Mutational analysis of a minibinder against GldD

The target was the gliding motility protein GldD from Flavobacteriales: MKSNSIFLILFISLFMSACKQDSMPKPYGDVRLEYEKPVFKKYEPNCPFDFEAEKKTILQPKKENCQFNLYYPNLKATLYLTYEPVKNNLPQLLVDAEKSVYEPHASRAVYINPQIIVRPEAKVYGTLYELGGEAALNYQFHVTDSTQHFLRGAVYFNARPNPDSLAPAVQYMKTNVMHLMESLQWK

The starting minibinder had the sequence: MSLPELVRQEKNPTKAFALFYDYAGDVLVATREARESGAITAAEAQAVRQGLRRLFRSLFKRMKQ

All structures and binding effects described here came from computation rather than measurement.

The first mutant carried R53->A in binder helix 3, where the arginine had formed a salt bridge with target E98, hydrogen-bonded to Y102 and rested against P114. Its predicted binding far surpassed that of the starting design, and it became the working design. A53 kept only the P114 contact, but the binder shifted, bringing its F56 against target I116 and H142 and its R57 against Y102. The long arginine had probably prevented this closer fit.

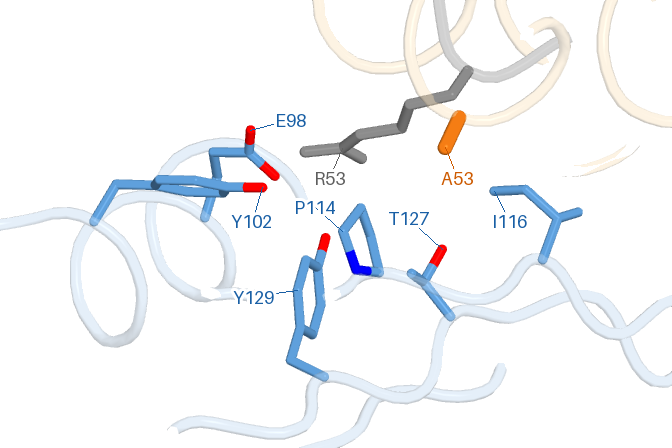
R53->A near target E98, Y102 and P114, with the old side chain gray, the new one orange and target residues blue. Throughout, dashed lines are the polar contacts of just the one model drawn; the discussion ignores those that don't recur across predictions.

Y21->M replaced a helix 2 tyrosine that lay against target Y125. The mutation was predicted to lower affinity sharply and was not kept. M21 reached target I116 as well as Y125, but the pose shifted: binder F17 moved from P91 to L90, Y125 and T144, while binder F20 and F56 both left I116. In this background, the lost packing may have outweighed the gains.

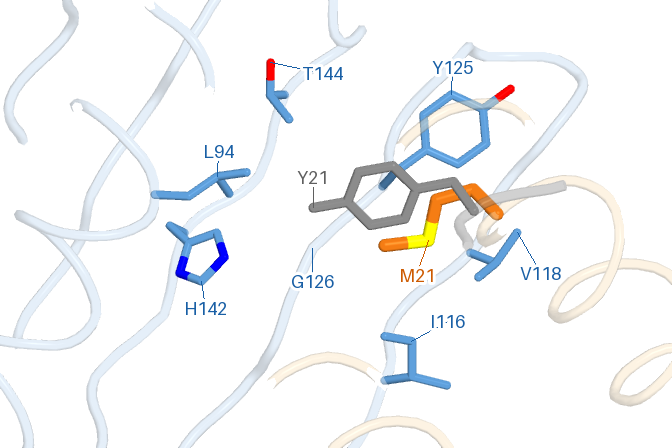
Y21->M beside target I116, V118 and Y125.

R57->V removed the binder arginine that paired with target E98 and leaned on Y102. In the model, this mutant performed far worse than the working design. The binder adopted a different pose, with V57 against target L90 and P91, suggesting that the salt bridge had helped set its orientation.

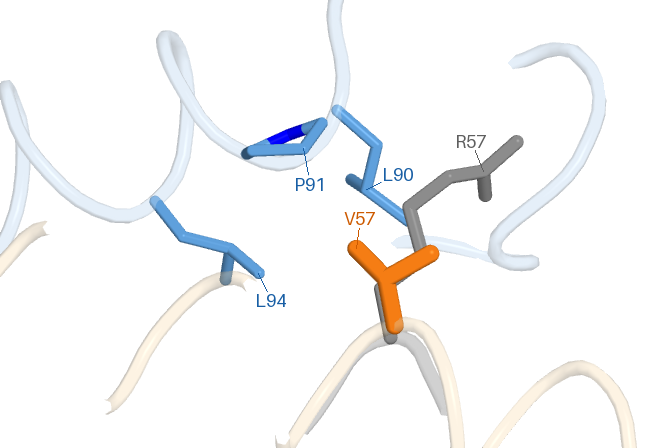
R57->V near target L90, P91 and L94, with the old binder laid onto the new pose.

L28->R/L52->Y/M63->S altered three nonpolar binder residues. L28 had contacted target I116 and V118, L52 had grazed I116, and M63 had covered P91 and V95. The combination hurt predicted binding severely, and no reliable complex emerged. Charge or polarity at these greasy contacts may have been responsible, though no single mutation could be blamed.

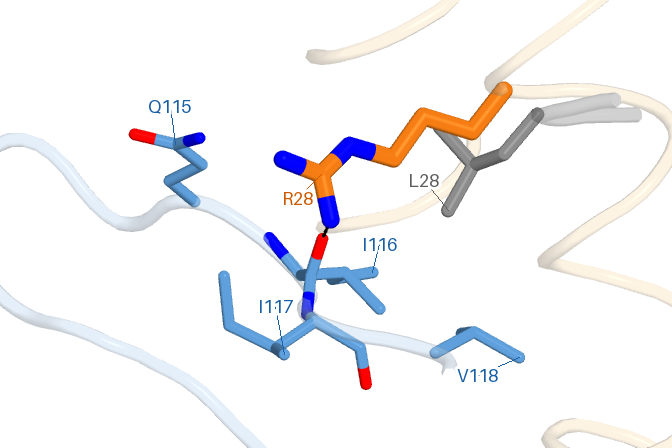
L28->R beside target I116 and V118.

Y21->Q put a polar amide in place of the binder ring that met target Y125. Recognition of the target was predicted to deteriorate greatly, and the binder could not be placed with confidence. Glutamine probably offered too little nonpolar surface for this patch of the target's strands.

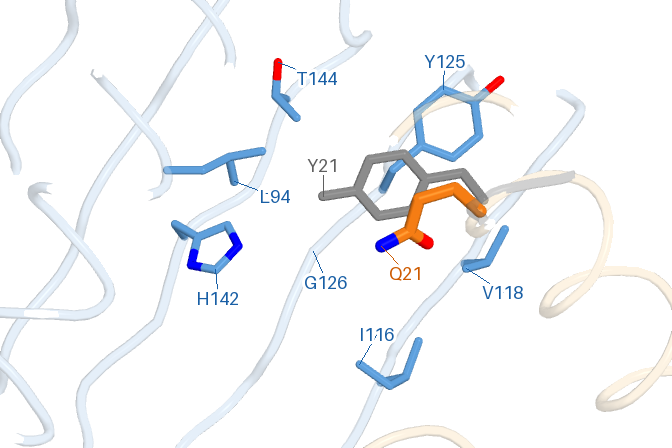
Y21->Q near target I116, V118 and Y125, with the mutant laid onto the earlier design's pose.

A24->R lengthened a helix 2 residue that lightly brushed target I116 and V118. The mutant's computed binding trailed far behind that of the working design, and its pose was uncertain. A long, charged side chain likely fitted poorly so close to two hydrophobic residues.

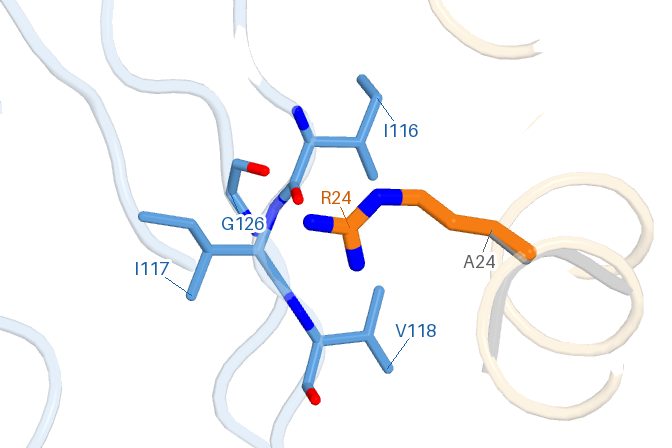
A24->R near target I116 and V118, with the mutant laid onto the earlier design's pose.

L28->F/R57->Y/F60->Q changed both contacting helices. Binder L28 had touched target I116 and V118, R57 had engaged E98 and Y102, and F60 had lain across L94, V95 and E98. In silico, the set lowered affinity steeply and gave no dependable pose. Losing the charge at position 57 was a plausible cause, but the effects could not be separated.

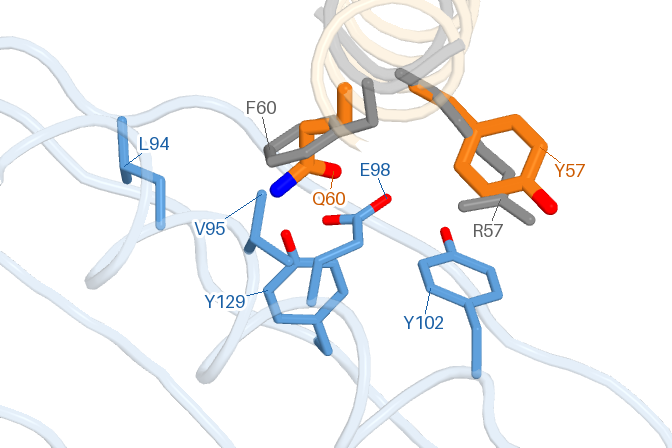
F60->Q and R57->Y near target L94, V95, E98 and Y102, with the mutant laid onto the earlier design's pose.

In T14->V/L28->M/F56->V, binder T14 had contacted target P91, L28 had met I116 and V118, and F56 had met I116 and H142. The mutant was predicted to perform worse than the working design. V14 still reached P91, but M28 only skimmed V118, and V56 only skimmed I116. The binder shifted, setting its V29 against target P120, while its R49 hydrogen-bonded to Q115 and, backbone to backbone, to I116. These additions apparently did not make up for the thinner hydrophobic packing.

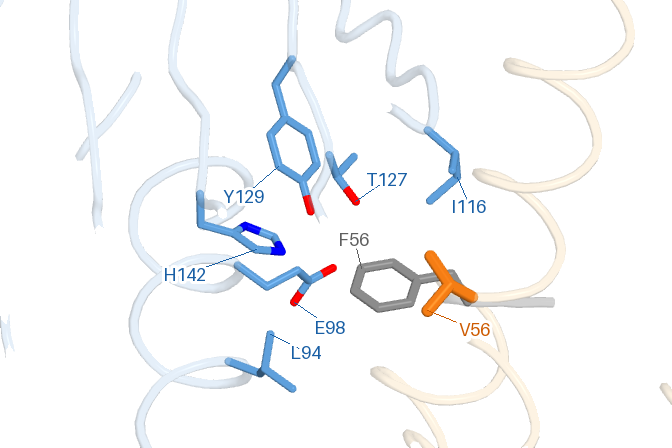
F56->V among target L94, E98, I116 and H142.

R57->H placed a shorter, mostly neutral side chain at the binder's contact with target E98 and Y102. The change hurt modelled binding badly. H57 still touched Y102, but a hydrogen bond to E98 replaced the salt bridge. In the shifted pose, binder F17, R49 and L52 gained contacts, whereas F56 left target I116 and H142 and F60 left L94. A hydrogen bond seemed a poor substitute for arginine's charge and reach.

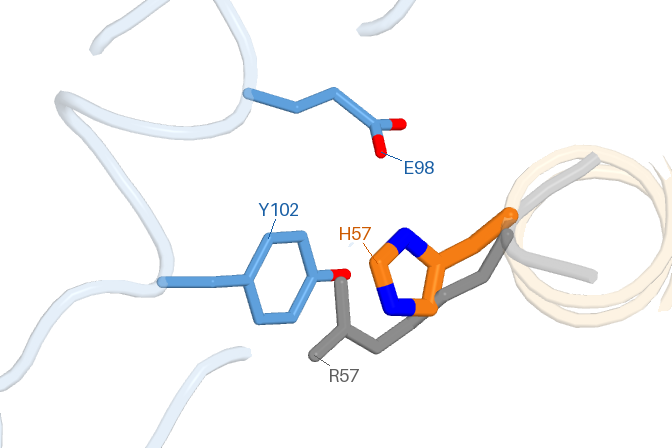
R57->H beside target E98 and Y102.

R57->E reversed the charge of the same binder residue opposite target E98. Recognition was expected to deteriorate greatly, and no trustworthy pose was found. Repulsion between the glutamates probably compounded the loss of the salt bridge.

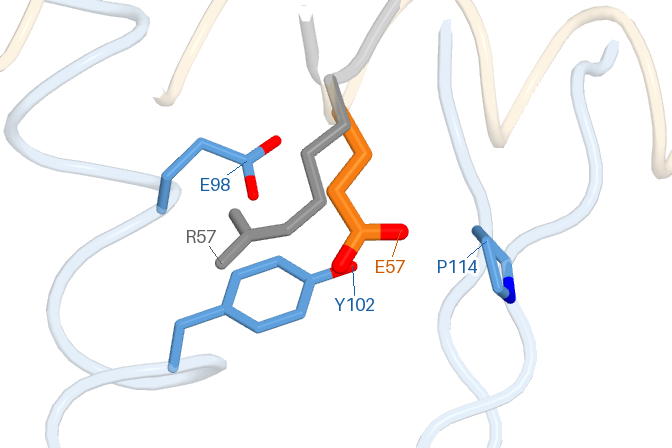
R57->E near target E98, Y102 and P114.

F60->V shortened the helix 3 residue lying across target L94, V95 and E98. Predicted binding surpassed that of the working design, and the mutation was carried forward with R53->A. V60 retained V95 and E98, while binder F56 gained L94 and E98. The smaller nonpolar side chain may have let the neighboring ring settle against the target helix.

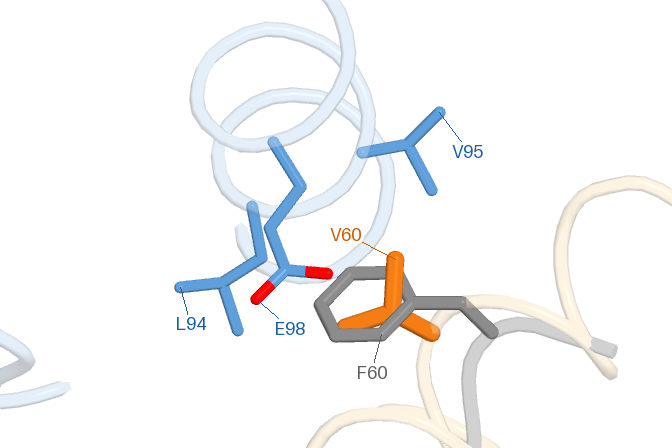
F60->V beside target L94, V95 and E98.

L3->R/Y21->M/V48->R revisited binder Y21, which touched target Y125, along with positions in helices 1 and 3 that had no lasting target contact. In silico, the set raised affinity, and this mutant became the working design. Neither arginine engaged the target steadily. M21 met I116 and Y125, and binder F17 again traded P91 for L90, Y125 and T144, while binder F56 lost L94 and M63 lost V95. Unlike in the single Y21->M mutant, F20 and F56 stayed on I116. The difference might have reflected V60, the arginines or both; the contacts did not settle this.

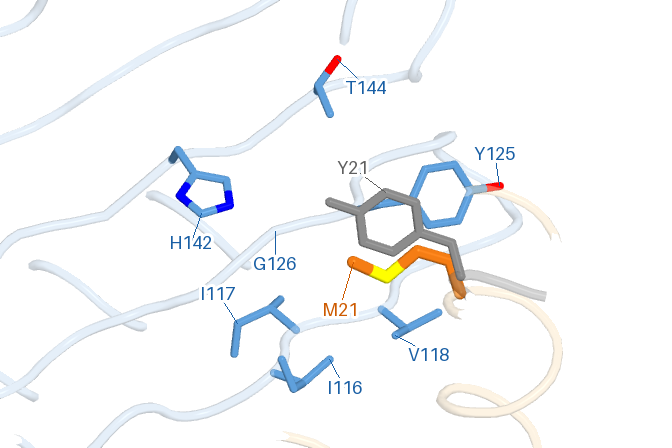
Y21->M near target I116, Y125 and T144.

F17->Y added a hydroxyl to the helix 2 ring nestled among target L90, L94, Y125, T144 and S146. The mutant was predicted to perform on par with the working design, which stayed unchanged. Y17 kept all these neighbors except Y125, and binder M21 gained target G126. The site appeared to accept either aromatic ring.

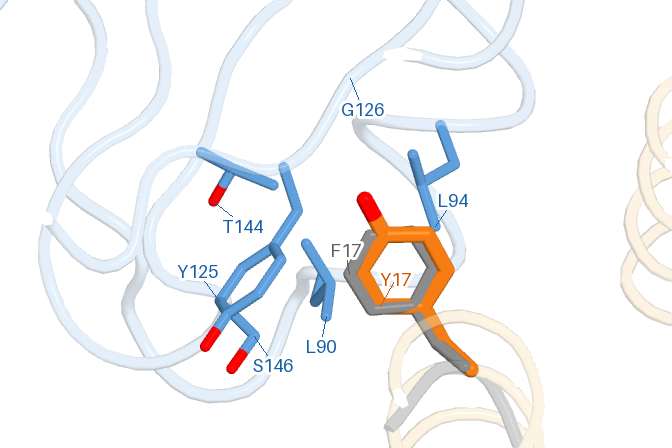
F17->Y among target L90, L94, Y125, T144 and S146.

P13->I replaced the helix 2 proline resting against target P91. The change hurt computed binding severely. I13 still touched P91 and binder T14 gained L90, but binder F20 left I116 and R57 lost its salt bridge to E98. Proline's compact, rigid ring may have helped seat the binder so that these distant contacts could form.

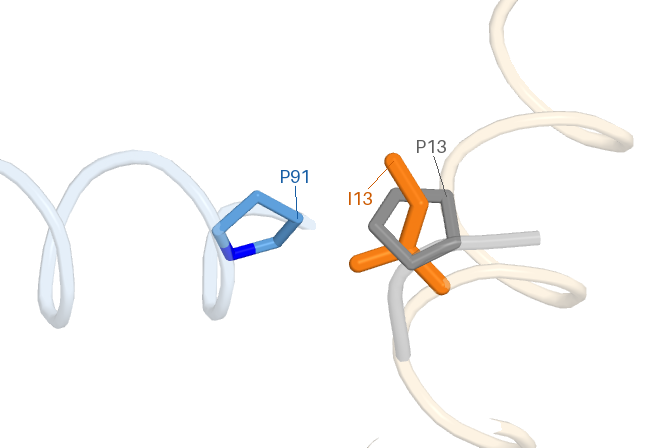
P13->I beside target P91.

A53->H restored bulk where the binder's alanine touched target P114. Recognition was predicted to deteriorate. H53 kept P114 and hydrogen-bonded to Y102, but binder F56 lost target I116. As with the original arginine, a larger residue here seemed to gain polar contact at the expense of nearby packing.

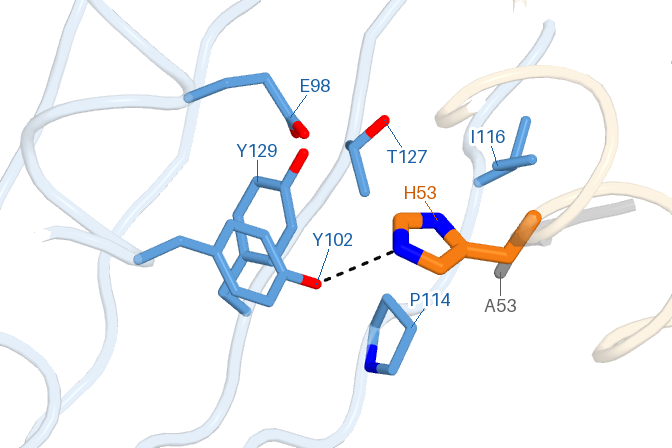
A53->H near target Y102, P114 and I116.

A24->M introduced a long nonpolar side chain where the binder's alanine just reached target I116 and V118. Predicted binding trailed far behind that of the working design, with no well-defined pose. Since methionine and arginine both fared poorly, limited room was a likelier explanation than charge alone.

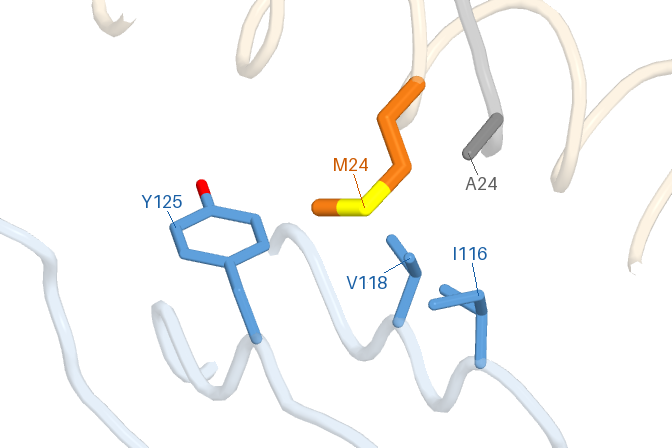
A24->M beside target I116, V118 and Y125.

The best design overall carried L3->R/Y21->M/V48->R/R53->A/F60->V. It was predicted to bind far better than the starting design, and its interface was modelled with confidence. Its sequence was: MSRPELVRQEKNPTKAFALFMDYAGDVLVATREARESGAITAAEAQARRQGLARLFRSLVKRMKQ

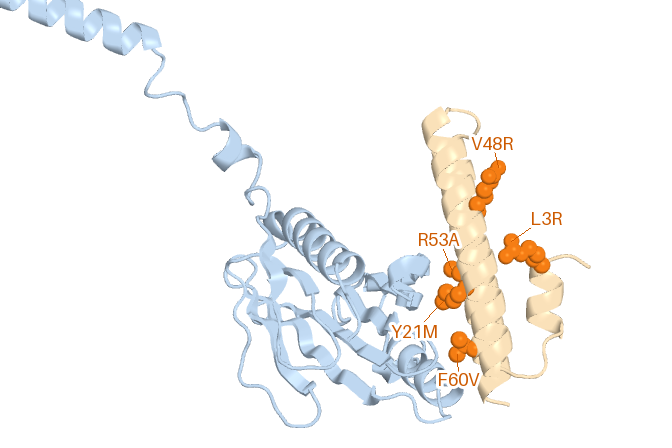
The final complex, with the target pale blue, the binder pale orange and side chains that differ from the start as orange spheres.

Overall, the predictions favored a largely hydrophobic face on binder helices 2 and 3, held in register by a salt bridge from binder R57 to target E98. On helix 2, they favored proline at 13 against target P91, phenylalanine or tyrosine at 17 near L90, L94 and T144, and a small alanine at 24. Binder F20, M21, L28 and F56 covered the target strands around I116, although F20 was never varied, L28 and F56 were changed only alongside other residues, and methionine at 21 suited only one of two backgrounds. On helix 3, alanine at 53 against target P114 and valine at 60 against V95 appeared to let F56 pack closely, with binder M63 and K64 extending the contact along the target helix.

The predictions disfavored replacing binder R57 or P13, enlarging positions 24 or 53, and placing glutamine at 21. They also argued against gaining hydrogen bonds at the cost of nonpolar packing around target I116.